Substitutions in a nanobody against a gamma-butyrobetaine hydroxylase-like N-terminal domain-containing protein

Target sequence: MLSNDLASAGVSAMPSPPKLRQLERRETDMVLRWKDDSEHTLTYVEMRYWCPCANCKPRREVASRAKALRDEIDRLRNEKPKAENVGGYGIRFTFNSGCNSGIWSTDRLHAIATGSPEPDSL

Starting nanobody, numbered sequentially along the chain: QVQLQESGGGLVQAGGSLRLSCAASGNVDSIYSMGWYRQAPGKEREFVAGIREDATRYADSVKGRFTISRDNAKNTVYLQMNSLKPEDTAVYYCAALSFLDGRTYWGQGTQVTVSS

Computed backbone of the complex, before any changes:
Amino acid sequence: MLSNDLASAGVSAMPSPPKLRQLERRETDMVLRWKDDSEHTLTYVEMRYWCPCANCKPRREVASRAKALRDEIDRLRNEKPKAENVGGYGIRFTFNSGCNSGIWSTDRLHAIATGSPEPDSL
Amino acid sequence: QVQLQESGGGLVQAGGSLRLSCAASGNVDSIYSMGWYRQAPGKEREFVAGIREDATRYADSVKGRFTISRDNAKNTVYLQMNSLKPEDTAVYYCAALSFLDGRTYWGQGTQVTVSS
Repeated sequence: MLSNDLASAGVSAMPSPPKLRQLERRETDMVLRWKDDSEHTLTYVEMRYWCPCANCKPRREVASRAKALRDEIDRLRNEKPKAENVGGYGIRFTFNSGCNSGIWSTDRLHAIATGSPEPDSL
Repeated sequence: QVQLQESGGGLVQAGGSLRLSCAASGNVDSIYSMGWYRQAPGKEREFVAGIREDATRYADSVKGRFTISRDNAKNTVYLQMNSLKPEDTAVYYCAALSFLDGRTYWGQGTQVTVSS
């Protein structure tokens, strides 16, 4: 693996992403409003795919498993998850389709919502 | 598999402008997001800008001077670089994150040199 240099210095030396001000759960997506007044949306499909939990993350590391994961999620109805704070450092999202283990840092939410090319290195 | 080809690099005087392009080919439907990184001689590669749909993210050192945009019909992402400084001199790399296979794909890089 030639380049994990994003995680080693360049990304960690950058200013921290803004803090989350508000999280609004809509029918098929979630609006994230940040303290720098920016606003982004994530669909629940995107959130299911990029879930950081121990069941989901390894599936993204192997191409055939990542395709199967995406195909599985595409068959599911877009359902509003439950959201709860965890230890002051993350938010757990619980989907009716069984994914309930992912704890998202607000930095990860920002990275996924704004197009970081290496989200699992965060 | 995704292939990325950067273009548009070159030599430009400080204060000038340059536009980089990154054309994606191969399994382009799998691309979740694209972005630009840069690496100056003797330094580590650093994030410049990223784009997902219409959401954008910029390094603080380029905010207000650089604009990332994309043309979905051409599967191409652009980096408009204005008010260039000698400190912007670097090899610029395009990156694409695929959500089908979970990998980040990189282009070969294009040299940008800003002379004073």

All structures and outcomes here are computed predictions about the interface, not measurements.

1. The first variant is S33F+L97W. The binder's S33, in CDR1, hydrogen-bonds to the backbone of target G115, while L97, in CDR3, rests against target W50, P117 and P119. Predicted binding is much weaker, and no reliable complex emerges. Either ring may be too bulky for its site, so the starting design remains the incumbent.

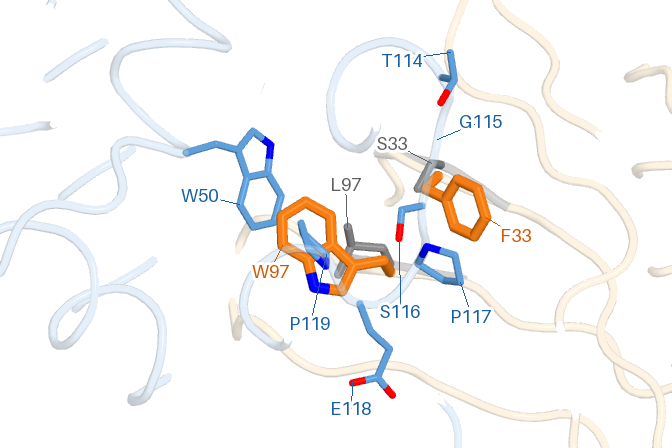
L97W and S33F near target W50, G115, P117 and P119, with old side chains gray, new ones orange and target residues blue, as in all close-ups. Here and below, any dashes link polar atoms that lie close in one sampled model; the text follows the consensus of the predictions, so the two can differ.

2. S33Y+F99G changes the same serine along with CDR3's F99, which lies against target Y49, W50 and R70 and bonds to Y49 through its backbone. The variant ranks far lower, with an uncertain pose. Losing aromatic packing and crowding target G115 are both plausible causes.

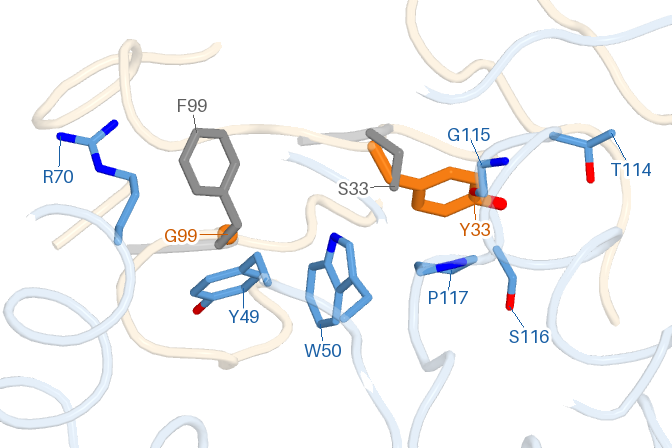
F99G and S33Y near target Y49, W50, R70 and G115.

3. In I51H+L100I, the CDR2 isoleucine only grazes target T114 and G115, while the CDR3 leucine touches target K67 and shares a backbone hydrogen bond with it. Computed binding goes up, making this the incumbent. The binder's I100 keeps those contacts, reaches target R70 and adds a backbone bond to target Y49, whereas H51 has no consistent partner. The new contacts point to position 100, though neither substitution is tested alone.

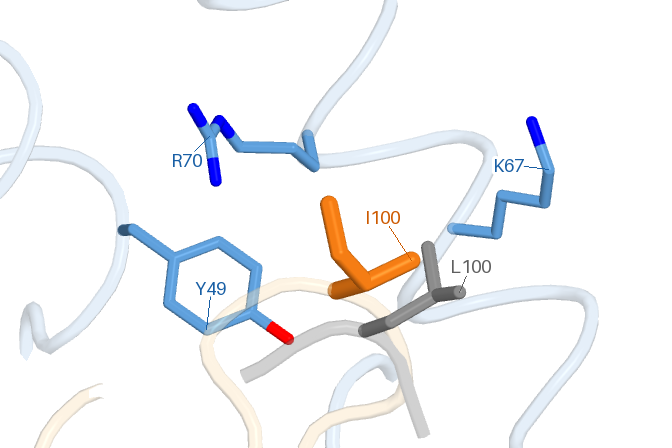
L100I beside target Y49, K67 and R70.

4. H51I+T104Y restores the isoleucine at a position making no consistent contact and replaces CDR3's T104, which touches target E118. It comes out far behind in the prediction and cannot be placed reliably. Since the starting design docks with I51, the large tyrosine is the likelier cause.

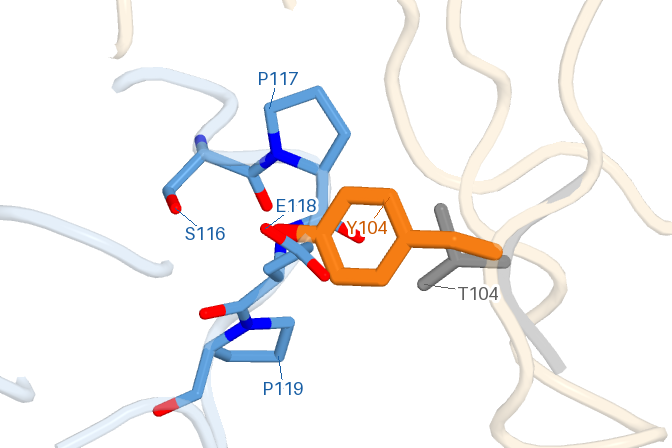
T104Y beside target P117, E118 and P119.

5. I100A trims the binder side chain that lies against target K67 and R70. The variant ranks higher and becomes the incumbent. Alanine only brushes the target, yet the binder's Y32 gains a hydrogen bond to target E46, and its Y37 gains contacts with target S12 and E118. Bonds from binder S33 and G102 disappear. A smaller residue may let the nanobody settle differently, since local contacts do not explain the gain.

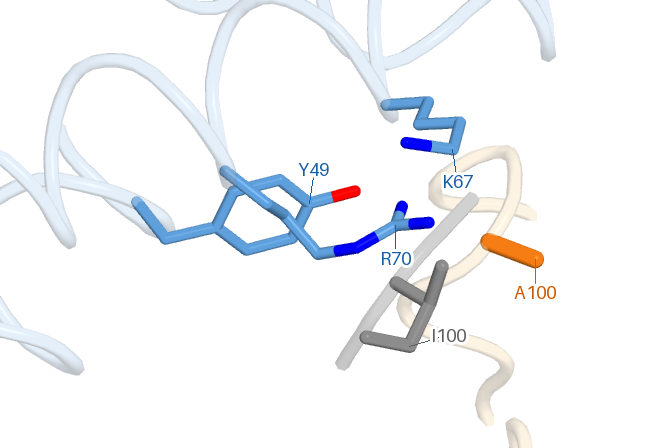
I100A beside target Y49, K67 and R70.

6. Next comes Y32R+Y58F. In CDR1, Y32 hydrogen-bonds to target E46 and the I112 backbone and lies against target W50; in CDR2, Y58 skims target P15. Computed binding drops steeply, and the pose is unreliable. Arginine could pair with glutamate, but probably cannot replace the ring's fit in this partly hydrophobic site. A contribution from Y58F cannot be excluded.

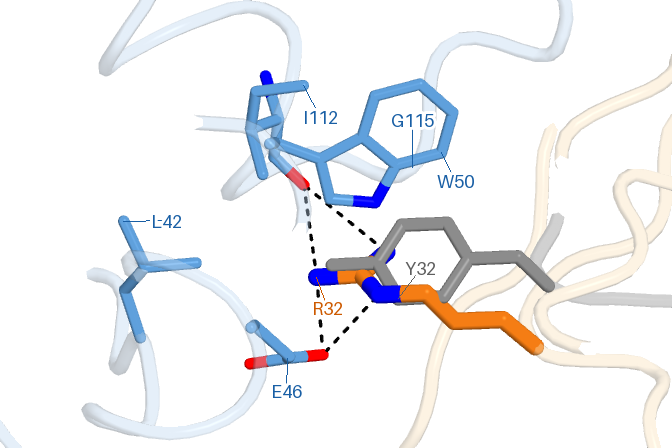
Y32R among target L42, E46, W50 and I112.

7. A96W+A100Y enlarges two CDR3 alanines, the first lightly touching target P117 and the second the area around target Y49 and R70. The prediction puts it far behind, without a dependable pose. One or both rings may lack room.

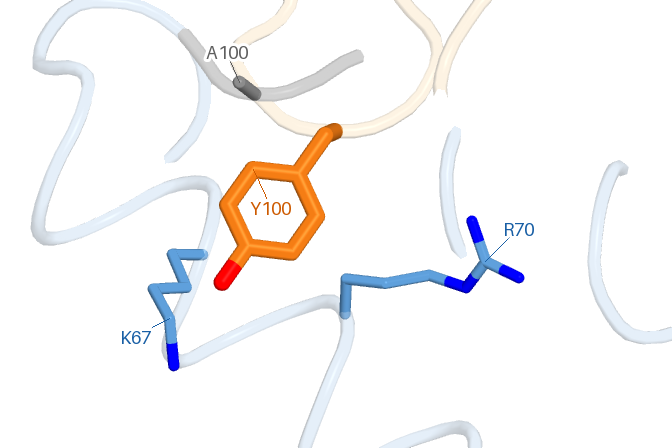
A100Y near target K67 and R70.

8. G50Q+R103F alters a CDR2 glycine close to target T114 and G115 and a CDR3 arginine that brushes target E61. This variant ranks much lower and has no trustworthy placement. Such faint contacts explain little, although the glycine may leave space that glutamine would crowd.

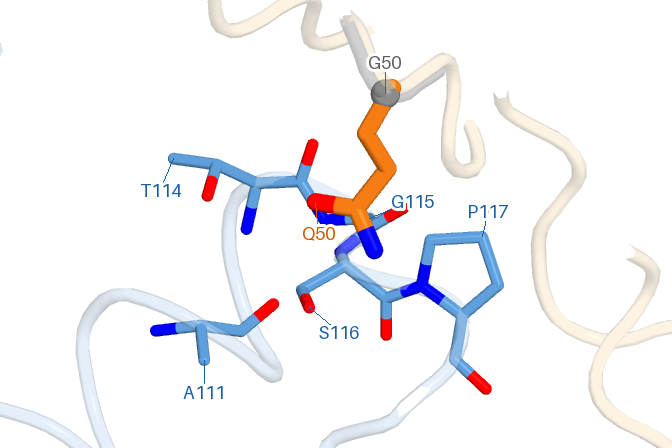
G50Q near target T114, G115 and S116.

9. In Y58D+G102L, the binder's tyrosine skims target P15, and the CDR3 glycine shares a backbone hydrogen bond with target R60. Predicted binding is stronger, and both substitutions enter the incumbent. The binder's L102 now nestles among target Y49, W50, R60, L69 and R70, while D58 remains peripheral. Binder R57 also gains contacts with target H110 and A111, though framework contacts with target S12 and A13 are lost. Filling a hollow of aromatic rings and aliphatic carbons is the likely benefit.

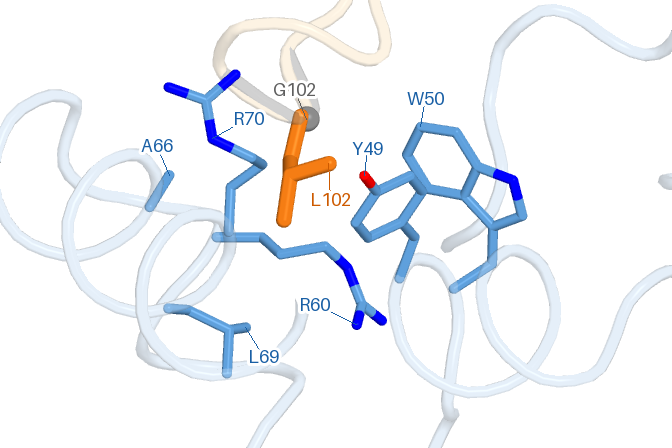
G102L among target Y49, W50, R60, L69 and R70.

10. R57L+L102Y replaces that leucine and CDR2's R57, which hydrogen-bonds to target H110 and touches target P15, A111 and T114. Computed binding falls sharply. Of those partners, the binder's L57 keeps only T114. Its Y102 bonds to the backbone of target Y49 but loses target L69 and R70, and the salt bridge from binder R45 to target E118 disappears. Both new side chains seem to fit less fully.

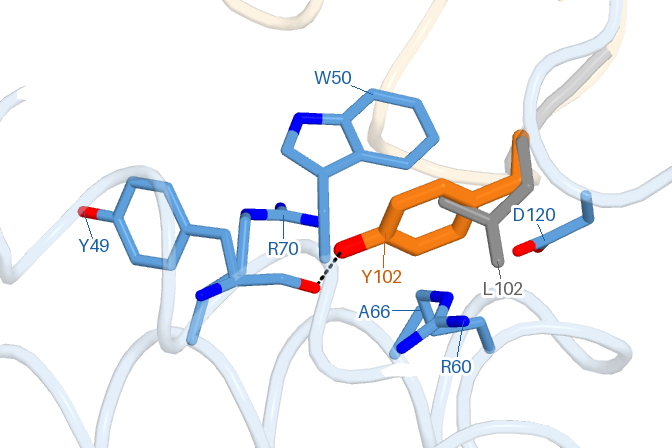
L102Y among target Y49, W50, R60, A66 and R70.

11. R57N+L97F changes the same arginine and the binder leucine lying against target W50, P117 and P119. It ranks far below the incumbent. The binder's N57 touches target H110 and bonds to T114 but misses P15 and A111, while its F97 loses target P119. Binder Y32 also leaves target W50 and I112. Shorter reach at 57 or a ring at 97 may disturb the wider fit.

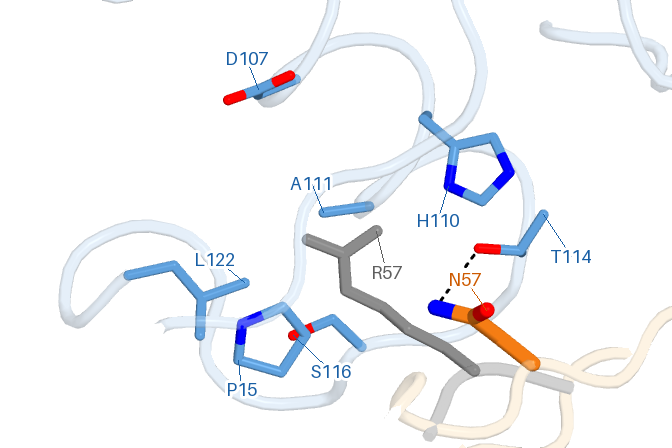
R57N near target P15, H110, A111 and T114.

12. A95V+A100I adds branching to two CDR3 residues: A95 sits against target P117, and A100 bonds through its backbone to target R70. Predicted binding is far weaker, with no settled pose. Isoleucine was accommodated at 100 earlier, so valine crowding the proline is a reasonable suspect, though the loop has since acquired L102.

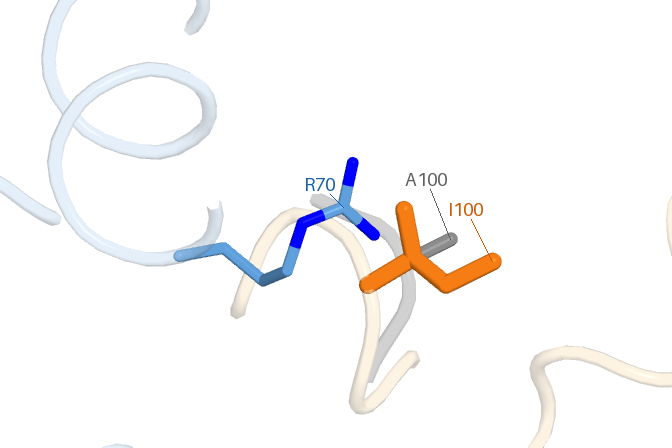
A100I beside target R70.

13. S33H replaces only the binder's serine, which now touches target G115 and hydrogen-bonds to the S116 backbone. The variant comes out far behind in the prediction, and its docking is uncertain. Together with the phenylalanine and tyrosine variants, this suggests that a ring cannot fit so close to the target's main chain.

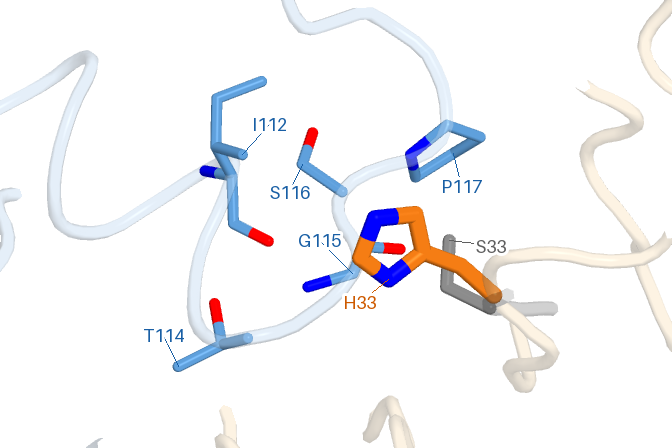
S33H beside target G115, S116 and P117.

14. S98L+T104R changes a CDR3 serine that grazes target W50 and the threonine now bonded to the backbone of target P117. Computed binding goes down a long way, leaving no credible pose. As with tyrosine, a large residue at 104 may fit poorly despite the nearby target E118, but L98 could also be responsible.

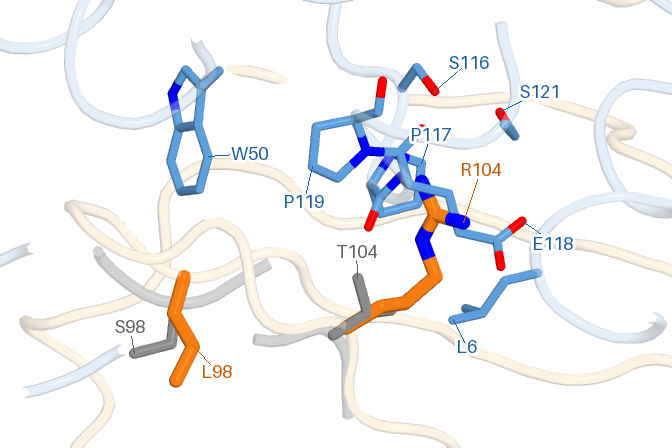
T104R and S98L near target W50, P117 and E118.

15. H51I+L102G reverts the binder's histidine, now just brushing target T114 and G115, and the leucine seated by target Y49 and W50. The result ranks much lower. The binder's I51 makes the same faint contacts as histidine, whereas G102 merely skims target Y49 and R60. Binder D60 also loses its bonds to target S16. The emptied hollow is the likelier cause, consistent with variant 9.

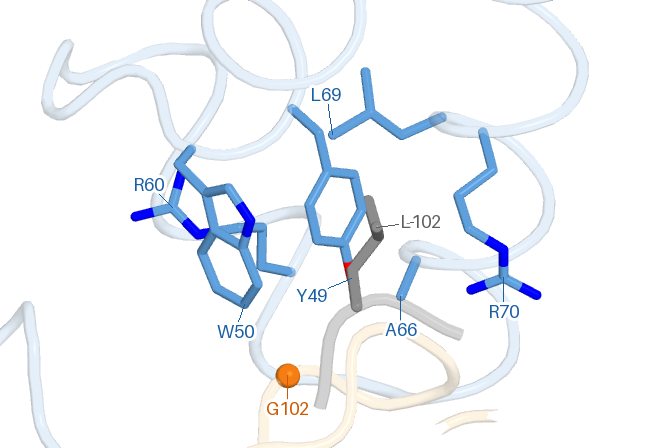
L102G among target Y49, W50, R60, L69 and R70.

16. L97Y+S98G alters neighboring CDR3 residues, the leucine against target W50, P117 and P119 and the serine at the edge of W50. Predicted binding is much weaker, and the complex is poorly defined. Every aromatic tried at 97 has fared badly, suggesting limited room, but each came with another substitution; here glycine may also loosen the loop.

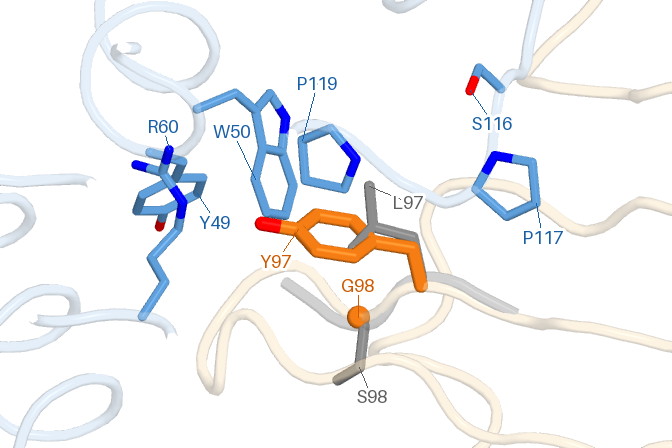
L97Y and S98G near target W50, P117 and P119.

17. Y32I replaces the binder's tyrosine that hydrogen-bonds to target E46 and lies against target W50 and I112. It ranks far lower, with no reliable pose. Isoleucine is hydrophobic but offers neither a flat ring nor a hydroxyl. Along with the arginine variant, this suggests that tyrosine's combination of shape and polarity matters.

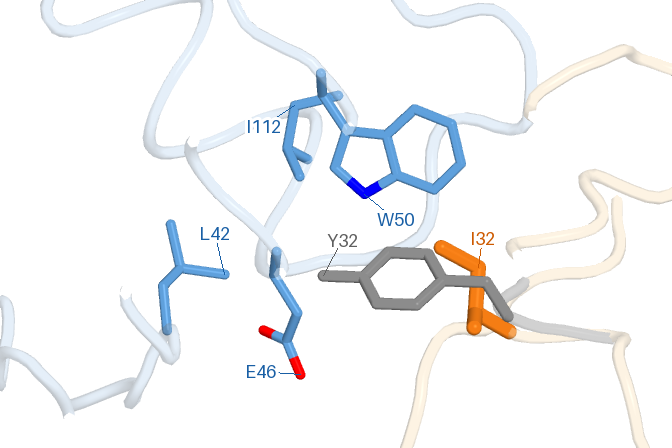
Y32I among target L42, E46, W50 and I112.

The best design overall is variant 9, which carries I51H+Y58D+L100A+G102L relative to the start. It ranks far higher than the starting nanobody and has a confidently predicted interface.

Final sequence: QVQLQESGGGLVQAGGSLRLSCAASGNVDSIYSMGWYRQAPGKEREFVAGHREDATRDADSVKGRFTISRDNAKNTVYLQMNSLKPEDTAVYYCAALSFADLRTYWGQGTQVTVSS

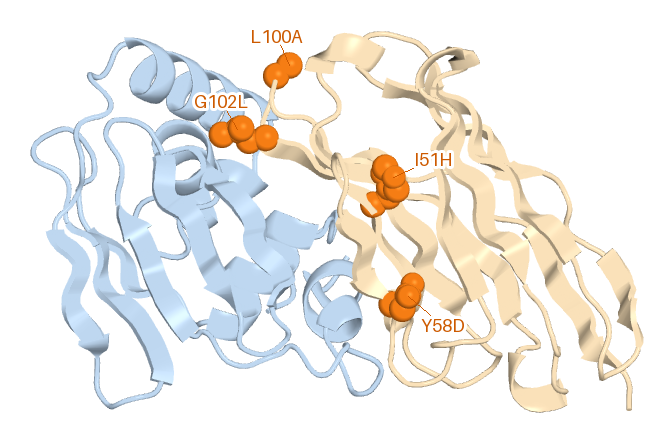
The final complex, with the target pale blue, the binder pale orange and side chains that differ from the start as orange spheres.

Against this target, the predictions favor hydrophobic packing around its Y49 and W50: the binder supplies leucines at 97 and 102, phenylalanine at 99, and a tyrosine at 32 that also bonds to target E46. Along the target's G115 to P117 loop, they favor small binder residues, namely serine at 33 and, less certainly, alanine at 95 and threonine at 104. Alanine is preferred at binder position 100, and arginine at 57 appears to supply the reach to span target P15, H110 and T114.

The modelled interface also includes salt bridges from binder R52 to target E46 and from binder R45 to target E118, plus hydrogen bonds from binder D60 to target S16, none of them tested by substitution. The predictions argue most directly against a ring at binder position 33 and against losing Y32. On evidence from paired substitutions, they also discourage aromatics at 97, bulk at 104, shortening R57, and glycine or tyrosine in place of L102.